A nanobody against human PHLDB1

The surface considered here, on human Pleckstrin homology-like domain family B member 1 (PHLDB1), consists mainly of a beta strand and a neighbouring helix, with a mixture of nonpolar and charged side chains. The binder is a 127-residue nanobody. All structures and effects on binding come from computational prediction, not laboratory measurement.

Target sequence: SKVCRGYLVKMGGKIKSWKKRWFVFDRLKRTLSYYVDKHETKLKGVIYFQAIEEVYYDHLRSAAKKRFFRFTMVTESPNPALTFCVKTHDRLYYMVAPSAEAMRIWMDVIVTGAE

Starting nanobody: EVQLVESGGGLVQPGGSLRLSCAASGFTFDDYYMSWVRQAPGKGLEWIGRIYSGGSTNYNPSLKSLVTISRDNSKNTLYLQMNSLRAEDTATYYCARELYFKRTDSSGKTTYYMDVWGQGTTVTVSS

In silico complex, binder last:
């Protein structure tokens, strides 16, 4: 798919709270952008494909890295089983999908885009 | 116990087709990327392709026209369909579990880790 759109709940950057954002993956523009809502009139951020270092399911990574000082536990995810992560050079994004199927689709498009 | 078991190998004539299966157990199959890899007699490992957890695929360019990878999450089974088989496709075929997308900083190259392997199934292409 060239474009993927949908709501995801993400951890905020400066204010650490879970926020619902409208995400737009665009393979041609090579961006993963997010907006306040589906009208796409107020851009909140852009993740460029070339900035993406890792994409992974949170529950699979956390099982391998159970150390006290490696957990950043500011606010618990509303649904940890549906949380996936995008790591860039300067930030770790946590996103919660509305379903396991949606989570897998988002992971597929982002991973294949960032390759 | 995490386990992958390949099946469906055997003798096939040149130009023929074959579908290999990989039965998975002991883990949440749906969440893992899966790969097929082969090894011809006396040769090194050759990566065939990957199927991602959401169903997208990526193939070795030299094999792309010959193979199709699919999965049936309800049966915990990975498949490799091979067509127009040639003598050089004679090999032991392995399925492998991967974890997630990871990229190294120095090259920008995507790196995947294969942490569990099956025992393999042998395909012989001969008249």
């Amino acid at each position: 798919s060239k474009v993927c759109r949908g709501y995801l709940v993400k951890m905020g950057g400066k204010i650490k709270s879970w926020k619902k954002r409208w995400f737009v993956f665009d393979r041609l523009k090579r961006t993963l952008s997010y907006y306040v809502d589906k009208h796409e009139t107020k851009l909140k951020g852009v993740i460029y494909f070339q900035a993406i270092e890792e994409v992974y399911y949170d529950h699979l990574r956390s099982a391998a890295k159970k150390r006290f000082f490696r957990f950043t536990m500011v606010t618990e995810s509303p649904n940890p089983a549906l949380t996936f992560c995008v790591k860039t050079h300067d930030r770790l994004y946590y996103m919660v999908a509305p379903s396991a199927e949606a989570m897998r689709i988002w992971m597929d498009v982002i991973v294949t885009g960032a390759e | 116990e995490v386990q992958l078991v390949e099946s469906g190998g055997g003798l096939v004539q040149p130009g023929g087709s074959l579908r290999l299966s990989c039965a998975a157990s002991g883990f949440t199959f749906d969440d893992y990327y899966m790969s097929w890899v082969r090894q011809a007699p006396g040769k090194g490992l050759e990566w065939i392709g990957r199927i991602y957890s959401g169903g997208s695929t990526n193939y070795n360019p030299s094999l792309k026209s010959l193979v199709t990878i699919s999965r049936d999450n309800s049966k915990n089974t990975l498949y490799l369909q091979m067509n127009s088989l040639r003598a050089e496709d004679t090999a032991t075929y392995y399925c492998a579990r991967e974890l997630y997308f990871k990229r190294t900083d120095s090259s920008g190259k995507t790196t995947y880790y294969m942490d569990v392997w099956g025992q393999g199934t042998t395909v012989t292409v001969s008249s």

Numbering runs sequentially along each chain and follows no antibody scheme. Residues belong to the binder unless identified as the target's. Each variant is made from, and compared with, the incumbent, the best design so far.

1. The N58S/Y100T variant, altered in CDR2 and CDR3, probably reduces predicted affinity. Both side chains become smaller, but neither this variant nor the starting design can be placed reliably on the target, so no contact explains the difference. The starting design remains the incumbent.

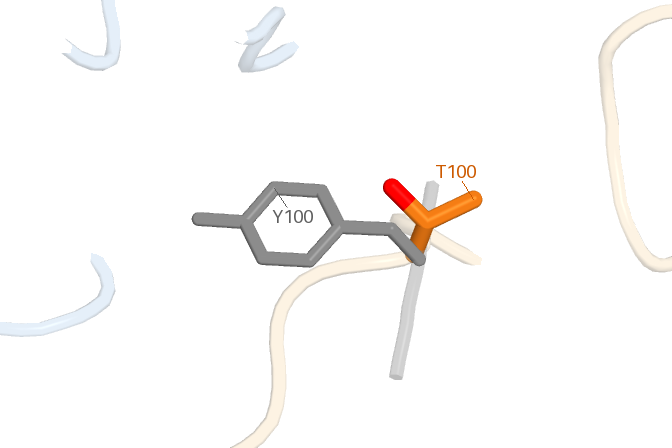
Y100T, with the old binder laid onto the new pose, the old side chain gray and the new one orange; target residues, blue in close-ups, are too distant to appear. Only one of the repeated predictions is pictured each time, with dashes for its possible hydrogen bonds; the description keeps to bonds found in a majority of the models.

2. Consider Y33W/S53T/L99I, which is predicted to improve binding. A defined complex now emerges. In CDR1, W33 rests against target Y57, M107 and V111 and hydrogen-bonds to target D108, a setting that suits a broad nonpolar ring with one donor. In CDR2, T53 lies against target R104 and also bonds to target D108, while I99 only grazes the strand. No substitution can be credited alone, and all three are carried forward.

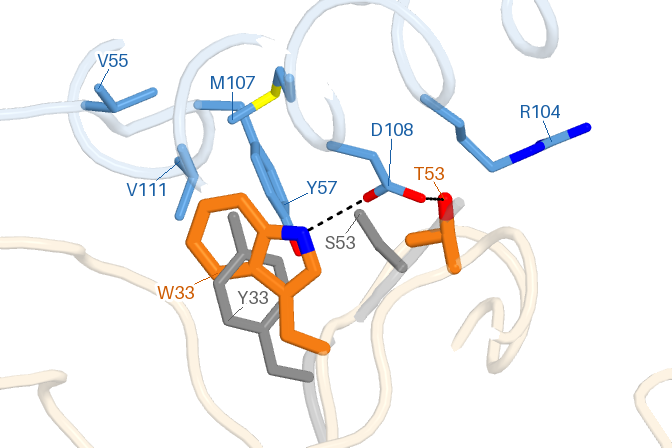
Y33W and S53T, with target Y57, R104, M107, D108 and V111.

3. The G54H/I99T/R103Y/T110Y mutant looks like a large step backward in predicted binding, with no reliable placement. In the incumbent, R103 of CDR3 hydrogen-bonds to the backbone of target F49, I52 and A114. Tyrosine cannot reproduce arginine's spread of donors, a plausible cause, although the other substitutions may contribute. The incumbent stands.

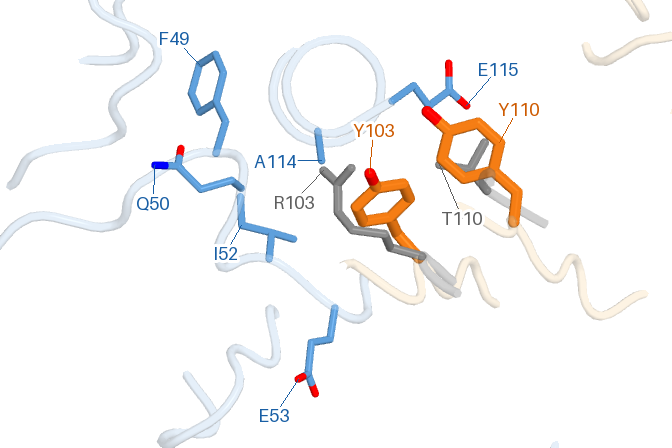
R103Y and T110Y, with target F49, I52, E53, A114 and E115.

4. In the modelled complex, W33F/T53S/N58S/I99L is an affinity-enhancing change. F33 still covers target M107 and V111 but gives up target Y57 and the bond to target D108. S53 trades its bonds to target D108 for one to target Y57, S58 loses the bond N58 made to target E115, and L99 has no lasting contact. Elsewhere, D31 gains a hydrogen bond to target H59, Y32 meets target L60, and the G55 backbone bonds to target D108. The benefit may lie in this general resettling of the loops, and the variant becomes the incumbent.

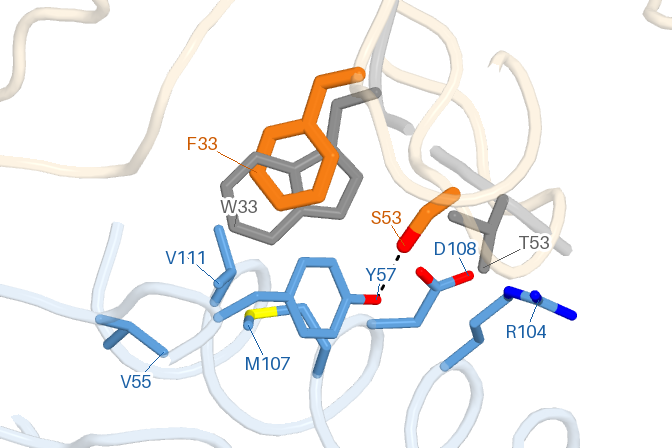
W33F and T53S, with target Y57, R104, M107, D108 and V111.

5. Consider F33Y/D105S/S106P, which is expected to worsen binding greatly. No dependable complex results. Tyrosine adds a hydroxyl to a ring that sat against nonpolar target M107 and V111, where burying it could be costly. D105 and S106 had no lasting contacts, though proline might reshape CDR3. The substitutions are dropped.

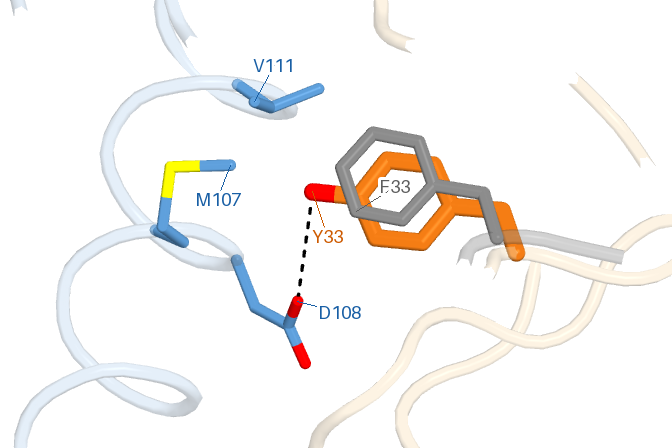
F33Y, with target M107, D108 and V111.

6. The F33Y/Y100W mutant looks like a step backward in the prediction. Y33 keeps contact with target V111 but loses target M107, and W100 lacks the hold that Y100 had on target Y56 and R61. The backbone hydrogen bond between F101 and target V55 also disappears. Both helix and strand seem less well engaged, and the incumbent is retained.

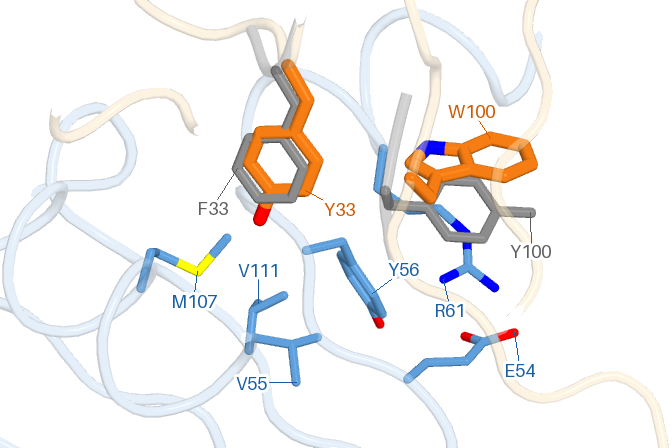
Y100W and F33Y, with target V55, Y56, R61, M107 and V111.

7. For the binder in complex with the target, F33Y/S56R is computed to be a strongly affinity-reducing change. The small S56 fitted against target D108, bonding through both backbone and side chain. Arginine offers a complementary charge but may be too bulky there. With no trustworthy structure, and F33Y present again, its share is uncertain. Neither substitution is kept.

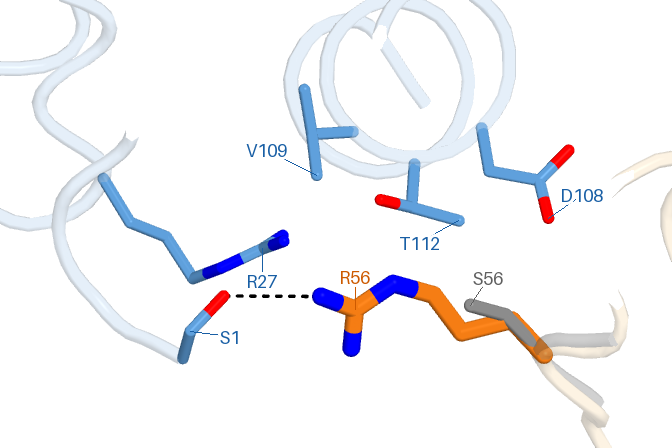
S56R, with target S1, R27, D108, V109 and T112.

8. Consider F33Y/F101W, which sharply worsens predicted binding and leaves the placement unresolved. In the incumbent, F101 lies between target E53, E54 and V55 on the strand and target V111, A114 and E115 around the helix end, a space that tryptophan may overfill. However, variants 5 to 8 all share F33Y, so it is a suspect in each. The incumbent is unchanged.

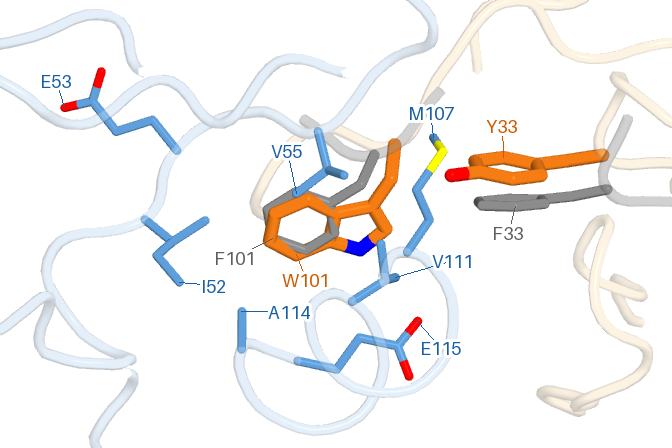
F101W and F33Y, with target E53, V55, M107, V111, A114 and E115.

9. On its own, F33W looks like a setback for modelled affinity. W33 preserves the contacts with target M107 and V111 and adds a hydrogen bond to target D108. Yet D31 exchanges its bond to target H59 for a backbone bond to target Y57, and S53 loses its hold on that tyrosine. In this background, accommodating the larger ring apparently costs more than the new contacts return, and F33 stays.

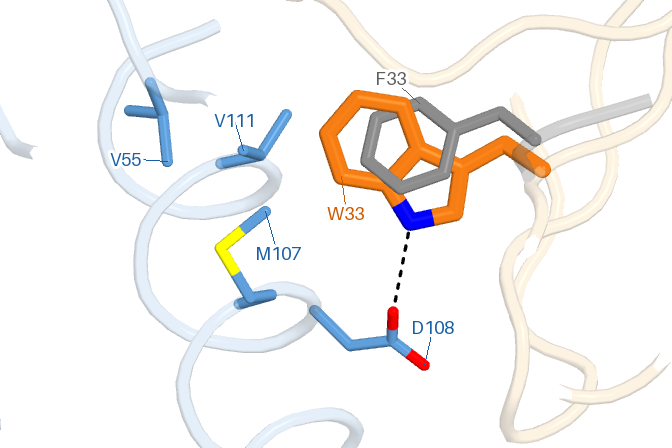
F33W, with target V55, M107, D108 and V111.

10. The D31L/F33W/E98D/L99I variant is predicted to enhance affinity. L31 replaces a salt bridge to target R104 with packing against target M103 and R104. W33 spans target V55, Y57, M107 and V111 and bonds to target D108. Where L99 had no lasting contact, I99 pairs its backbone with that of target Y57, which also forms backbone hydrogen bonds with L31 and W33; D98 only brushes it. Since F33W alone was unfavorable, the value of tryptophan appears to depend on its companions. All four substitutions enter the incumbent.

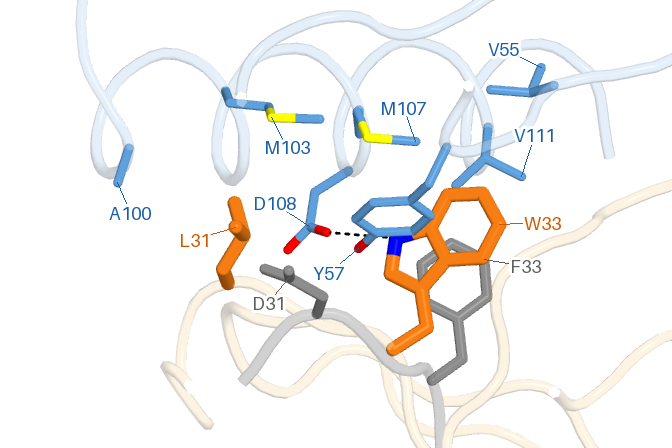
F33W and D31L, with target V55, Y57, M103, M107, D108 and V111.

11. Consider W33V/S58N/I99W/R103M, which is expected to weaken binding severely. No credible placement is found, so only the former contacts offer clues. Valine is probably too small to span strand and helix as W33 did, tryptophan may crowd target Y57 where I99 fitted, and methionine lacks the side-chain donors with which R103 held the target backbone. The variant is discarded.

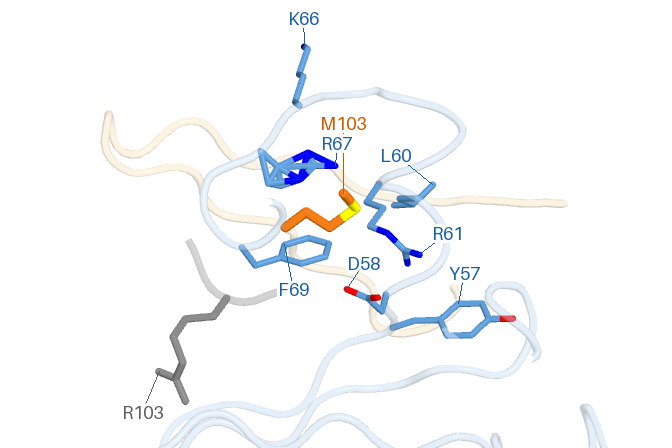
R103M, with the old binder laid onto the new pose, near target Y57, D58, L60, R61, K66, R67 and F69.

12. The CDR3 mutant Y100K/K102I/T104N/D105P/S107T looks like an improvement in computed binding. K100 turns the tyrosine's hydrogen bond with target E54 into a salt bridge while still lying against target Y56. I102 loses the contact K102 had with target E54 and, like P105, merely skims target E53; N104 and T107 make no lasting contact. Elsewhere, R50 gains a salt bridge to target E115 as S58 loses its bond there. Better charge pairing is a reasonable explanation, though not an isolated one. The whole set is carried forward.

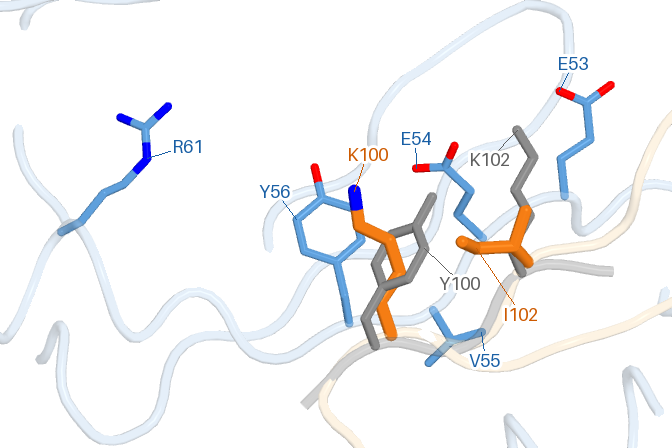
Y100K and K102I, with target E53, E54, V55, Y56 and R61.

13. In the predicted complex, G54R/K109E is a roughly affinity-neutral change. R54 keeps glycine's backbone bond to target D108 and adds packing against target R104 and I105, while position 109 stays out of contact. Y112 loses its packing with target E115, which may offset the gain. The incumbent remains.

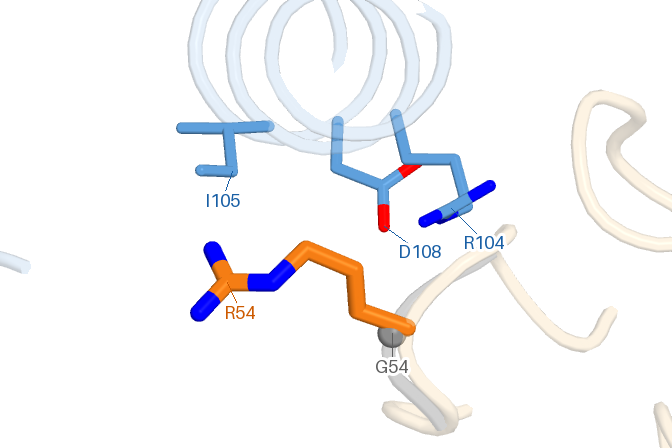
G54R, with target R104, I105 and D108.

14. Consider L31D/G54Y, which leaves predicted binding about where it was. D31 forms a salt bridge with target R104 in place of leucine's contact with target M103, and Y54 lies against target R104 and I105. Meanwhile W33 lets go of target Y57, and S53 loses a hydrogen bond to target D108. Gains and losses seem to cancel, and the variant is not adopted.

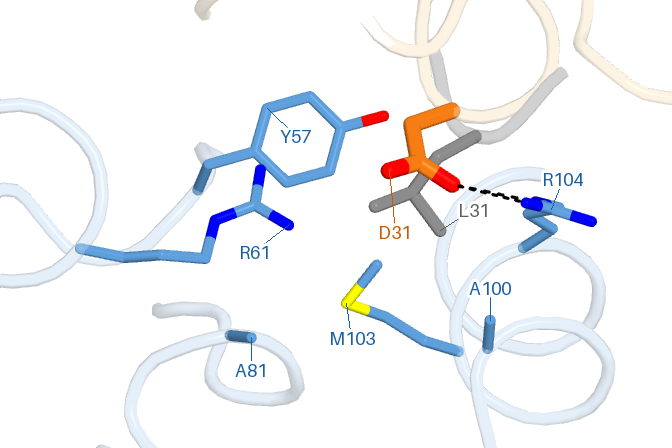
L31D, with target Y57, A100, M103 and R104.

15. The S53T/G54R/S106K/K109E/T111K mutant looks like a step forward in modelled affinity. T53 retains serine's bonds to target D108, adds packing against it, and bonds to the backbone of target R104. R54 again covers target R104 and I105, now with a salt bridge to target D108. Because G54R/K109E was about neutral, threonine may be helping to seat CDR2. The three CDR3 substitutions make no lasting contacts, but indirect effects cannot be excluded. This variant becomes the incumbent.

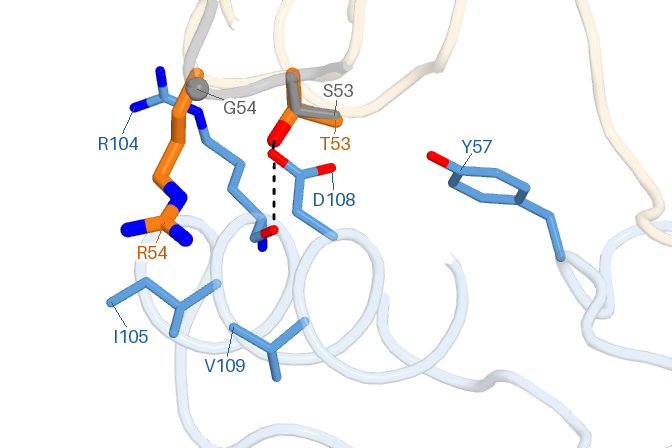
S53T and G54R, with target Y57, R104, I105, D108 and V109.

16. The single substitution D115N is predicted to reduce affinity. D115 had no lasting target contact, and N115 only grazes target H59, so local contacts do not explain the result. Farther away, F101 loses contact with target E54 and A114, and R54 with target R104, suggesting that the aspartate may support the loop arrangement indirectly. D115 is kept.

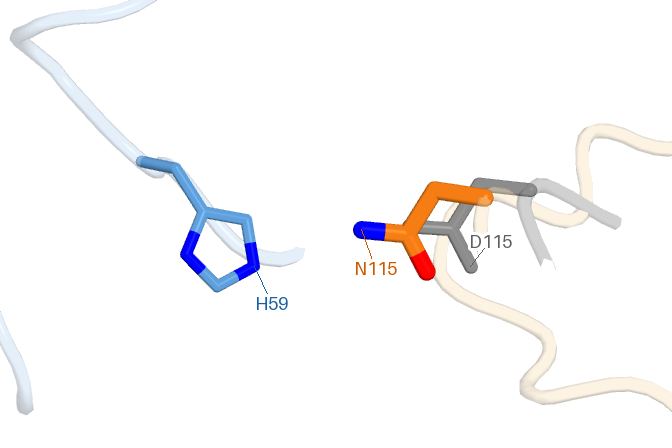
D115N, with target H59.

17. Consider W33R, which is computed to worsen binding greatly. Tryptophan lay across target V55, Y57, M107 and V111, whereas arginine scarcely reaches target Y57 and V111 and forms no salt bridge with target D108. Y52 also loses target V111, and T53 its bonds to target D108. A flexible, charged side chain appears ill suited to this largely nonpolar patch, and W33 is retained.

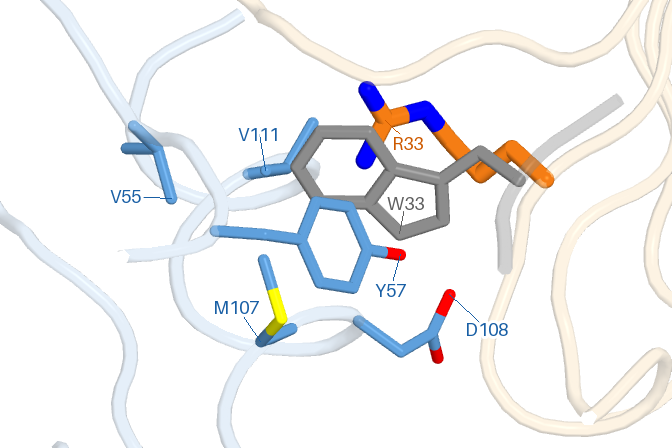
W33R, with target V55, Y57, M107, D108 and V111.

The best design overall is variant 15, which builds on variants 2, 4, 10 and 12. It has a confidently modelled interface and is predicted to bind far better than the starting nanobody.

Final nanobody: EVQLVESGGGLVQPGGSLRLSCAASGFTFDLYWMSWVRQAPGKGLEWIGRIYTRGSTSYNPSLKSLVTISRDNSKNTLYLQMNSLRAEDTATYYCARDIKFIRNPKTGETKYYMDVWGQGTTVTVSS

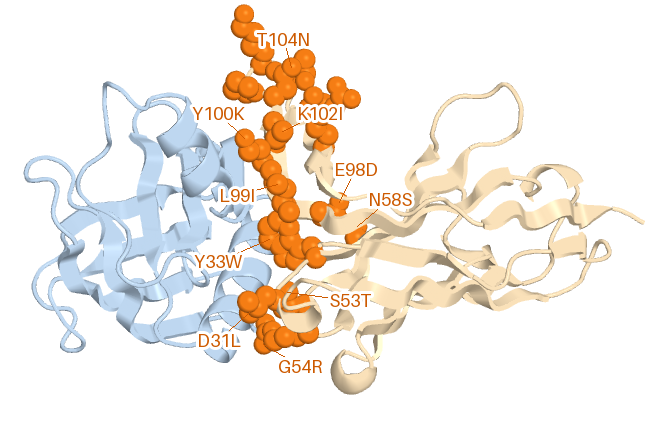
The final complex, with the target pale blue, the binder pale orange and side chains that differ from the start as orange spheres.

Against this target, the predictions favor an aromatic ring at binder position 33, over target M107 and V111: phenylalanine in one background, tryptophan when accompanied by L31, D98 and I99. Along the strand, they favor backbone pairing of I99, F101 and R103 with target Y57, V55 and E53 respectively, with the F101 ring lying between strand and helix and the R103 side chain donating hydrogen bonds to the target backbone. The favored design meets the acidic sites with polar or basic partners: a small hydroxyl residue at 53 and arginine at 54 for target D108, K100 for target E54, and R50 for target E115.

The predictions disfavor arginine at binder position 33 and asparagine in place of D115. Tyrosine or valine at 33, bulkier residues at 56 and 101, and replacement of R103 also appear best avoided, although that evidence comes only from combined substitutions.